The target is an HPt domain-containing protein from *Treponema pedis*, a helical domain of the family that passes phosphoryl groups along bacterial signalling chains through a histidine. The chain shown may be one domain of a longer protein.

Target sequence: MNEPDMLNKNEAIERLGGDEEIYLELLKTFLDVYKNDEKEAAALKFLLQGSAEKIIEDTEVCENVRKEAHKIKGAAYTVGANLLGHAALAIEAFFKDGNTSFNEESSDRLQSLLKEFSDIYEKTIMEIAKCIS

The binder is a nanobody, a single antibody domain that reaches its target mainly through three loops, CDR1 to CDR3. Residues are numbered sequentially along the chain shown, not by an antibody scheme.

Starting binder sequence: QVQLQESGGGLVQAGGSLRLSCAASGSDSDFNTRGWYRQAPGKQREFVAISFDPISVTAGSVKGRFTISRDNAKNTVYLQMNSLEPEDTAVYYCNVFLDGQLYWGQGTQVTVSA

Backbone model:
Amino acid sequence: MNEPDMLNKNEAIERLGGDEEIYLELLKTFLDVYKNDEKEAAALKFLLQGSAEKIIEDTEVCENVRKEAHKIKGAAYTVGANLLGHAALAIEAFFKDGNTSFNEESSDRLQSLLKEFSDIYEKTIMEIAKCIS
Amino acid sequence: QVQLQESGGGLVQAGGSLRLSCAASGSDSDFNTRGWYRQAPGKQREFVAISFDPISVTAGSVKGRFTISRDNAKNTVYLQMNSLEPEDTAVYYCNVFLDGQLYWGQGTQVTVSA
């Protein structure tokens, strides 16, 4: 496999004291949580399949999406999935200023961010699965 | 700039317990990835535990005895250390990993007497 941009493994392993076995445990746990844990998979659904128009209509949904983006940003960077972290950061930032004045332009921008996140997420999950197989 | 304050270290008898705390503050008040490391005299710093909600992992040498937990409202991460042994004696450091950067605390001494 030669897809270093999806996972920056060396930096992530160094943060764990150079312990590659702990890193593989982190990758397995990451995959299990975000694909198989019913609660986290349901929360991630808004990021992967959500409609920007529906999300911005409800302030509580907006806050939940921001919180989920923040959580997966941290998890992504921790395992070295920097592209996924950047995509999550962009979604988090869309909501972080507390701006509740949304229009068609901002809805289109959020939809574009969600699509980019979804595309990178799928590639990242595939790379993680390869590393632990 | 990220600021980290560890507390809760001290002297404890073997078999005892301690809870370490690490409060984080700075321009970003929402720190998700938090860790604990330790360094015994004459040894390299070693990994103890990491938490990035909802995931946490502990080093095999302390698994079952140490538990990492967090209070996000206080930007504080904890290390509950049970069944302490003299080999757990070390300076314990917390850290934060934020957007590709590591930030370290100053450390807190834990001493476990026989």
């Amino acid at each position: 496999m030669n897809e270093p941009d999806m996972l920056n493994k060396n930096e992530a392993i160094e943060r764990l004291g150079g312990d590659e076995e702990i890193y593989l445990e982190l990758l397995k746990t990451f995959l299990d949580v975000y694909k198989n844990d019913e609660k986290e998979a349901a929360a991630l659904k808004f990021l992967l399949q959500g409609s920007a128009e529906k999300i911005i209509e409800d302030t509580e949904v907006c806050e939940n999406v921001r919180k989920e983006a923040h959580k997966i940003k941290g998890a992504a960077y921790t395992v070295g999935a920097n592209l996924l972290g950047h995509a999550a950061l962009a979604i988090e930032a869309f909501f972080k200023d507390g701006n509740t004045s949304f229009n068609e332009e901002s809805s289109d921008r959020l939809q574009s961010l969600l699509k980019e996140f979804s595309d990178i997420y799928e590639k990242t999950i595939m790379e993680i699965a390869k590393c632990i197989s | 700039q990220v600021q980290l304050q560890e507390s809760g270290g001290g002297l404890v008898q073997a078999g005892g317990s301690l809870r370490l705390s690490c409060a984080a503050s700075g321009s970003d008040s929402d720190f998700n990835t938090r860790g604990w490391y330790r360094q015994a005299p004459g040894k390299q710093r070693e990994f103890v535990a990491i938490s990035f909600d909802p995931i946490s992992v502990t080093a095999g040498s302390v698994k079952g005895r140490f538990t990492i937990s967090r209070d996000n409202a206080k930007n504080t991460v904890y290390l509950q250390m049970n069944s302490l042994e003299p080999e757990d004696t070390a300076v314990y450091y917390c850290n934060v990993f934020l957007d590709g950067q590591l930030y370290w605390g100053q450390g807190t001494q834990v001493t476990v007497s026989a």

The site is almost entirely helical. A greasy strip, with L16, I22, L26, F30 and V33 of the target, lies beside a patch containing A75, Y77 and T78. Charge surrounds it: R15, H70, K71 and K73 on one hand, E25 and E40 on the other.

In the starting model, CDR2 of the binder covered the greasy strip with F52, P54, I55 and V57. CDR1 placed D30 at H70 and T33 at G74 and T78. In CDR3, F97 lay over R15, Y77 and T78, while D99 formed a salt bridge with K73. From the framework, K63 paired with E25.

All structures here are models, and every effect on binding is a computed interface score, not a laboratory measurement. Each variant was built on the working design, the best so far, and compared with it.

## Variant 1

The changes were D30→S in CDR1, F52→Q in CDR2 and L102→E in CDR3. D30 hydrogen-bonded to H70 through both backbone and side chain, F52 packed against L26, A75 and T78, and L102 lay on R15.

Predicted binding was essentially unchanged, so the working design stayed as it was. S30 lost H70, while Q52 hydrogen-bonded to the backbone of K71 and rested on G74 and A75. E102 made only slight contact with R15. Perhaps the new polar contacts offset the lost ones, but three changes together cannot show which mattered.

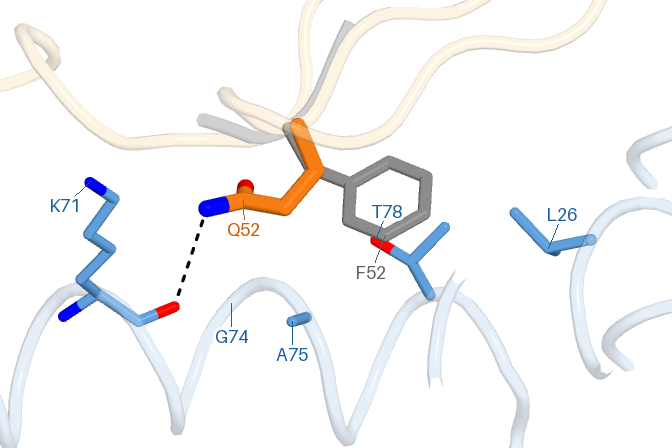
F52→Q near L26, K71, G74, A75 and T78, with the old side chain in gray, the new one in orange and the target in blue. The close-ups each come from a single predicted structure, whose polar contacts are dashed; the discussion ignores those that don't recur across predictions.

## Variant 2

Here T33→S in CDR1 came with I50→P in CDR2 and L102→T in CDR3. T33 hydrogen-bonded to T78 and to the backbone of G74, I50 packed on L16, and L102 on R15.

The calculation strongly disfavored this combination, and none of it was kept. The model no longer placed the binder reliably, so its new contacts cannot be read. Proline restricts the backbone, which may have disturbed CDR2, though the changes were not separated.

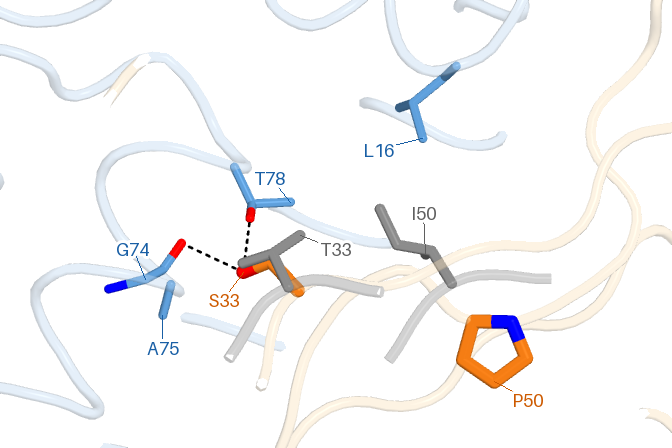
T33→S and I50→P, shown with L16, G74, A75 and T78.

## Variant 3

Two loop changes were made: D30→G in CDR1 and D53→N in CDR2. D30 held its hydrogen bonds to H70, and D53 only grazed K71.

Predicted affinity was about the same, and the working design did not change. G30 lost its hold on H70, but neighboring S29 hydrogen-bonded to that histidine instead. N53 still only grazed K71. The substitute bond from S29 may explain why so little was lost.

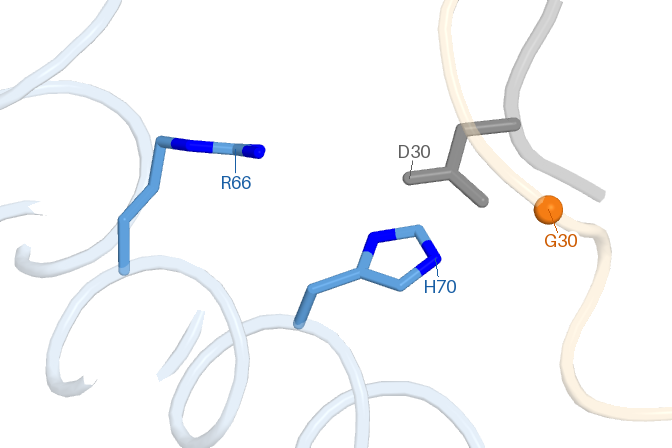
D30→G beside R66 and H70.

## Variant 4

F31→L in CDR1 was paired with L102→N in CDR3. F31 had no steady contact with the target, whereas L102 packed on R15.

Predicted binding was improved, and both changes were carried forward. Neither L31 nor N102 touched the target steadily, so the contacts do not explain the gain. At most, they suggest that L102's packing on R15 was dispensable.

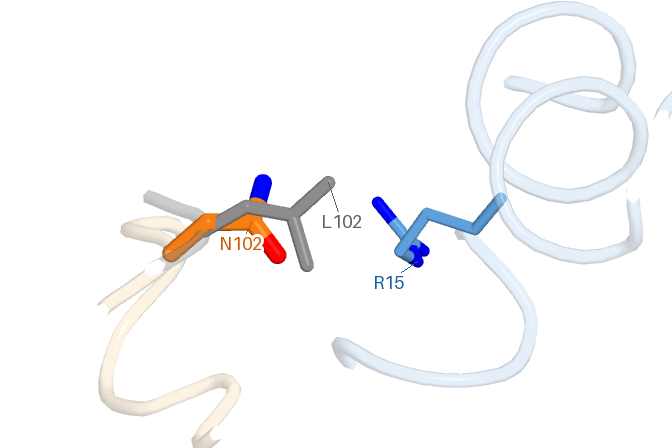
L102→N near R15.

## Variant 5

Next came T33→E in CDR1 and I55→L in CDR2. T33 hydrogen-bonded to and packed on T78; I55 sat against T29, F30 and V33.

The pair was expected to hurt, and the working design stood. On paper the contacts looked good: E33 kept T78 and added a salt bridge with R15, while L55 kept all three of its neighbors. Nothing in these contacts accounts for the lower prediction.

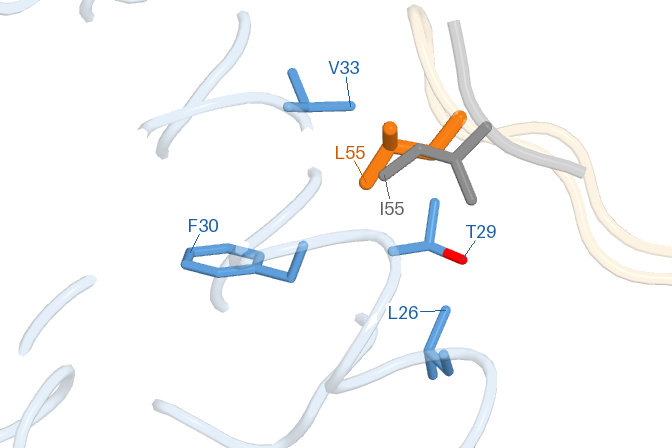
I55→L against L26, T29, F30 and V33.

## Variant 6

This variant combined D53→E and T58→W in CDR2 with F97→P in CDR3. D53 and T58 made only slight contact, with K71 and I22 respectively. F97 covered R15, Y77 and T78.

Predicted affinity was lower, and the changes were dropped. E53 lost its touch on K71, and W58 gained nothing firm despite its size. P97 kept R15 but not Y77 or T78, and the D99 salt bridge with K73 disappeared. Losing that charge pair is a plausible part of the cost.

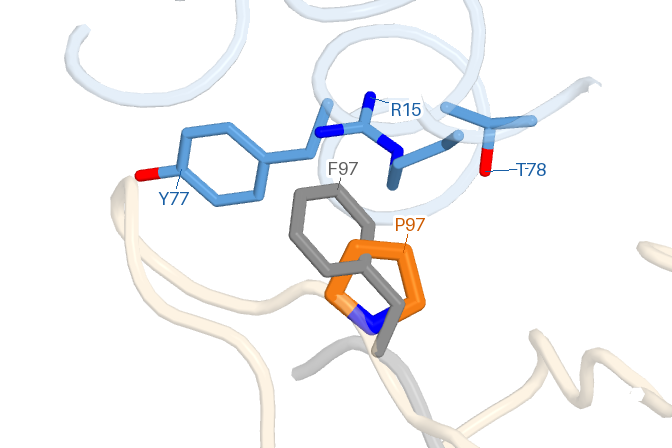
F97→P at R15, Y77 and T78.

## Variant 7

I55→L in CDR2 appeared again, now with F97→L in CDR3. I55 packed on T29, F30 and V33, and F97 on R15, Y77 and T78.

The calculation disfavored the pair, leaving the working design in place. L55 held the same neighbors, but L97 reached only R15. Leucine is smaller than phenylalanine and probably left the surface at Y77 and T78 uncovered.

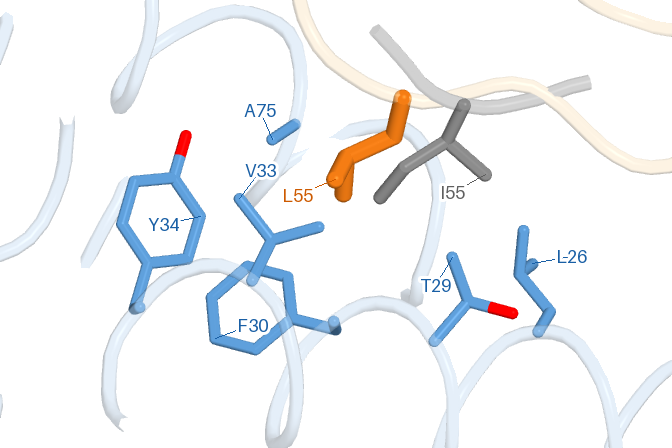
I55→L among L26, T29, F30, V33, Y34 and A75.

## Variant 8

I55→L was also tried with F97→Q, starting from the same contacts: T29, F30 and V33 for I55, and R15, Y77 and T78 for F97.

Predicted binding was reduced, so neither change was adopted. L55 lost F30. Q97 packed on R15 and gained a hydrogen bond to it, but gave up Y77 and T78. That one polar bond probably did not repay the lost packing.

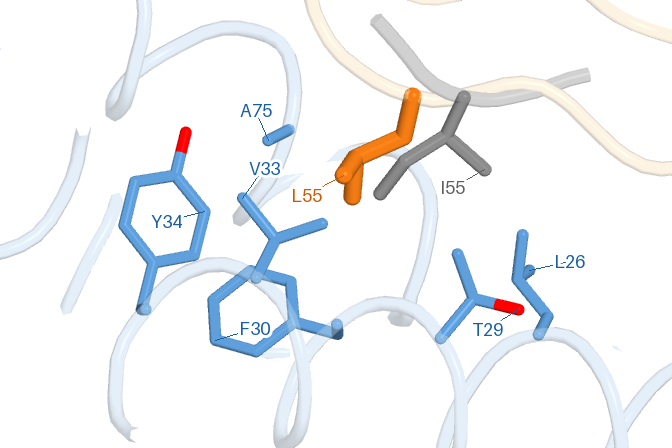
I55→L, paired here with F97→Q, near L26, T29, F30, V33, Y34 and A75.

## Variant 9

D30→S and F52→Q returned, this time without a change at position 102. D30 used its backbone to hydrogen-bond to H70 and also packed there; F52 covered L26, A75 and T78.

The changes were expected to hurt, and the working design was retained. S30 lost steady contact, although nearby L31 moved onto H70. Q52 lay on G74 and A75 but made no hydrogen bond to K71. Polar glutamine was probably a poor replacement for phenylalanine's packing on L26.

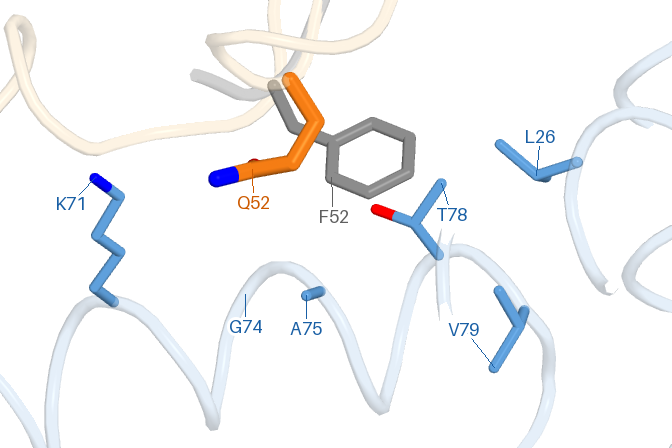
F52→Q with L26, K71, G74, A75, T78 and V79.

## Variant 10

D53→M in CDR2 joined F97→W in CDR3. D53 barely met K71, while F97 packed on R15, Y77 and T78.

Predicted affinity fell, and the working design was unaltered. M53 did no more than D53 had. W97 kept R15 and Y77 but lost T78, and V57 let go of I22. Tryptophan's extra bulk may have fitted this spot less well.

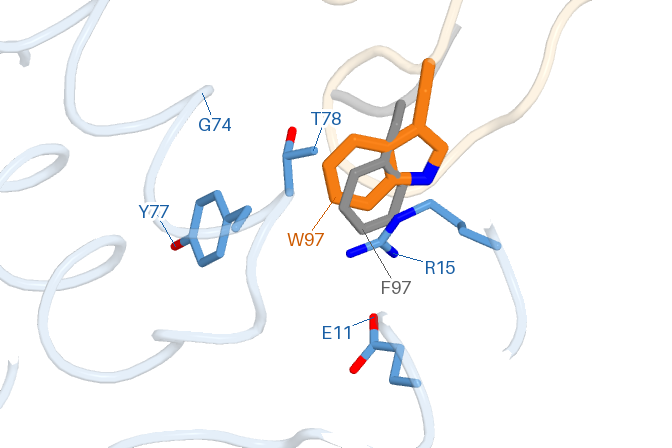
F97→W around E11, R15, G74, Y77 and T78.

## Variant 11

Three larger side chains went in: F52→W and I55→M in CDR2, and G100→W in CDR3. F52 packed on L26, A75 and T78, I55 on T29, F30 and V33, and G100 touched nothing steadily.

The calculation disfavored the set, and it was not kept. W52 held its neighbors, M55 lost F30, and W100 spread over Y77, N82 and H86. Meanwhile, F97 lost T78 and D99 lost its salt bridge with K73. The new packing may not have made up for that lost charge pair.

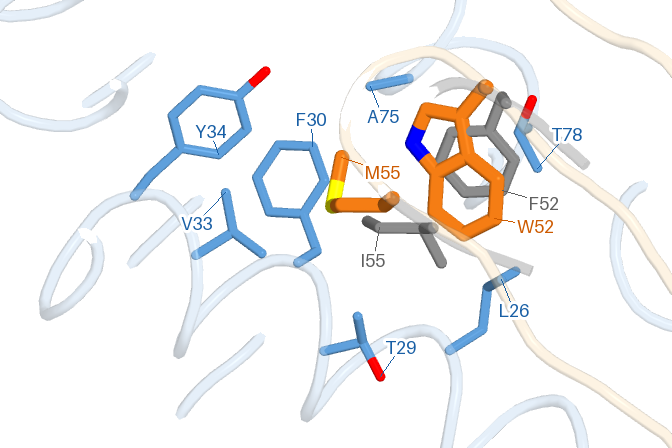
F52→W and I55→M near L26, T29, F30, V33, Y34, A75 and T78.

## Variant 12

D30→G in CDR1 was combined with I50→F and F52→W in CDR2. D30 was bonded to H70 through its backbone, I50 lightly touched L16 and T78, and F52 packed on L26, A75 and T78.

Predicted binding was greatly reduced, and the working design remained. F50 took up L26, while W52 shifted to F30, A75 and T78. P54 lost V33, and I55 lost F30. Two bulkier rings probably crowded CDR2, although D30→G may also have contributed.

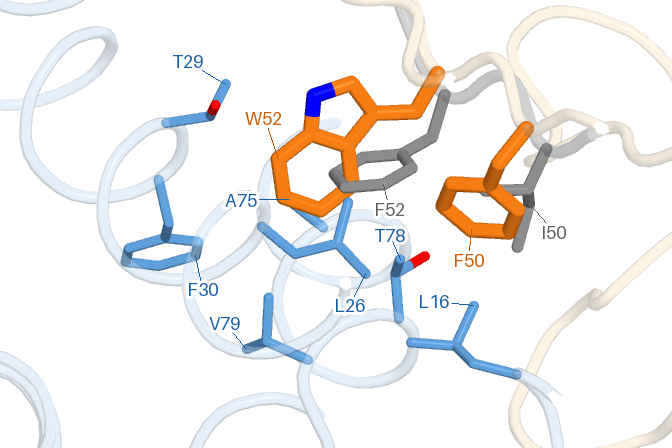
I50→F and F52→W with L16, L26, T29, F30, A75, T78 and V79.

## Variant 13

The changes were N32→D in CDR1, P54→F in CDR2 and D99→L in CDR3. N32 brushed K71, G74 and A75, P54 packed on V33, and D99 held its salt bridge with K73.

A large drop in predicted affinity followed, and all three were discarded. D32 lost its light contacts, and F54 stayed on V33. L99 packed on K73 and Y77, but an uncharged leucine cannot pair with lysine's positive charge, which is a likely part of the loss.

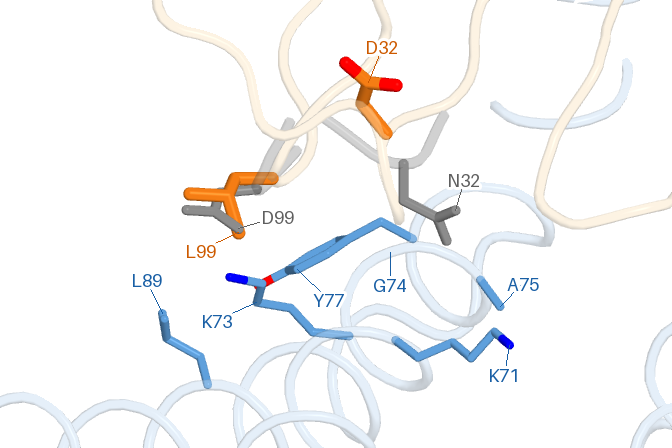
N32→D and D99→L beside K71, K73, G74, A75, Y77 and L89.

## Variant 14

All three changes fell in CDR3: F97→L, L98→Q and G100→L. F97 packed on R15, Y77 and T78, whereas L98 and G100 had no steady contact.

This set was favored by the calculation and became part of the working design. L97 kept only R15, but L100 packed on Y77 and N82. Q98 lightly touched H70 and K73, and N32 gained hydrogen bonds to H70. L100 probably took over some of the greasy cover that F97 had given Y77.

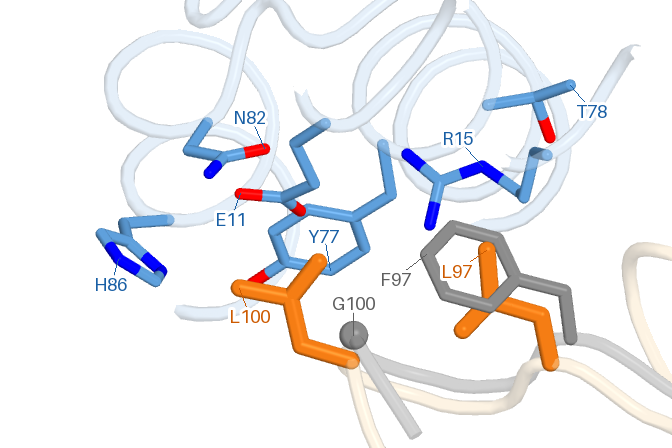
F97→L and G100→L near E11, R15, Y77, T78, N82 and H86.

## Variant 15

D28→Q in CDR1 was joined by F52→S in CDR2. D28 only skimmed K96, and F52 packed on L26, A75 and T78.

Predicted binding improved again, and both changes were kept. Q28 made no steady contact. S52 stayed on T78 and hydrogen-bonded to the backbone of G74 and A75, which may have repaid the lost packing on L26. One blemish appeared: D53 now lay near E40, another negative charge.

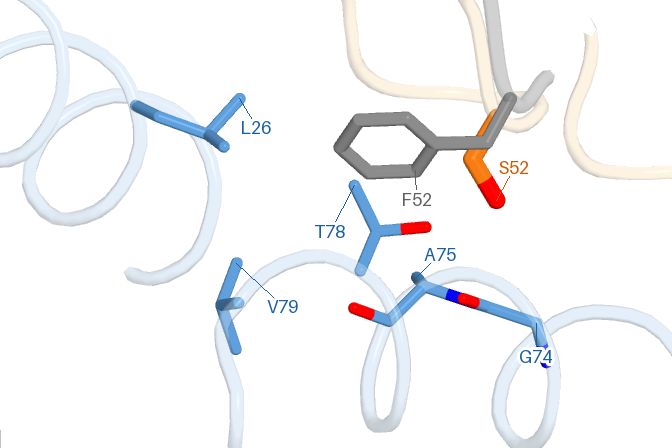
F52→S at L26, G74, A75, T78 and V79.

## Variant 16

D53→N in CDR2 came with L100→F in CDR3. D53 sat near the like-charged E40, and L100 packed on Y77 and N82.

The pair was nevertheless expected to hurt, so the working design kept D53 and L100. N53 removed the like charge and packed on K71, while F100 kept its neighbors and added H86. These contacts look favorable and do not explain the result.

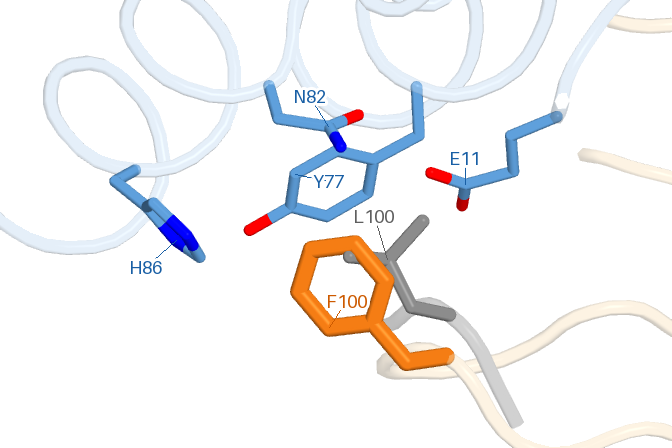
L100→F among E11, Y77, N82 and H86.

## Variant 17

I50→L in CDR2 was tried with D99→Y in CDR3. I50 packed on T78, and D99 held its salt bridge with K73.

Predicted affinity was lower, and neither change was taken up. L50 stayed on T78, but Y99 packed on L89 and gave up the salt bridge. Losing the charge pair with K73 is the likeliest reason.

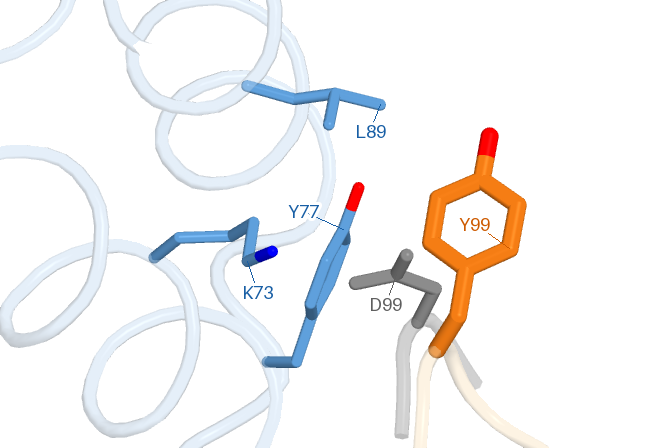
D99→Y near K73, Y77 and L89.

## Where the design ended

The best design overall was the one reached at variant 15. It carried F31→L, L102→N, F97→L, L98→Q, G100→L, D28→Q and F52→S, and its predicted binding was far better than the start's. Whether it binds in reality is unknown.

Final binder sequence: QVQLQESGGGLVQAGGSLRLSCAASGSQSDLNTRGWYRQAPGKQREFVAISSDPISVTAGSVKGRFTISRDNAKNTVYLQMNSLEPEDTAVYYCNVLQDLQNYWGQGTQVTVSA

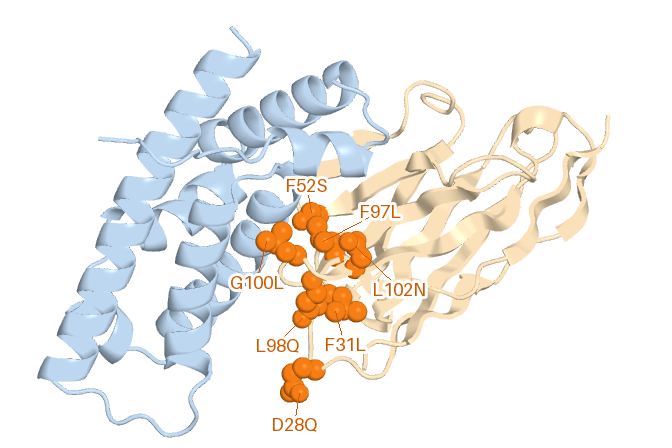
The whole final complex, with the target in pale blue, the binder in pale orange and the side chains that differ from the start as orange spheres.

## What this target wants from a binder

The predictions favored an acid at binder position 99, facing K73 of the target. Both replacements there scored worse, and two other variants that lost this salt bridge did too, though always with other changes present. K63, opposite E25, offered a second charge pair but was never varied.

Along the greasy strip, CDR2 wanted modest aliphatic side chains: I55 and V57, with P54 beside them. Leucine and methionine at 55 never helped, even where leucine kept its contacts, but neither was tested alone. At position 50, isoleucine outlasted proline, phenylalanine and leucine, again only in combinations.

Position 52 favored a small polar residue that could reach the backbone of G74 and A75. Serine came with a gain, tryptophan only with losses, and glutamine with no gain. T33 suited G74 and T78; neither serine nor glutamate improved on it.

In CDR3, positions 97 and 100 are best judged together. Replacing F97 was unfavorable until leucine there was joined by L100, which covered Y77, and by Q98. Larger rings at 100 reached H86 but never came with a gain.

Position 30 was more forgiving, since its hold on H70 could be lost at little predicted cost in some settings. The predictions therefore advise keeping the acid at K73, covering the greasy strip with compact side chains, and avoiding bulk that disturbs either one. Added contacts alone were a poor guide: several variants gained them and still scored worse.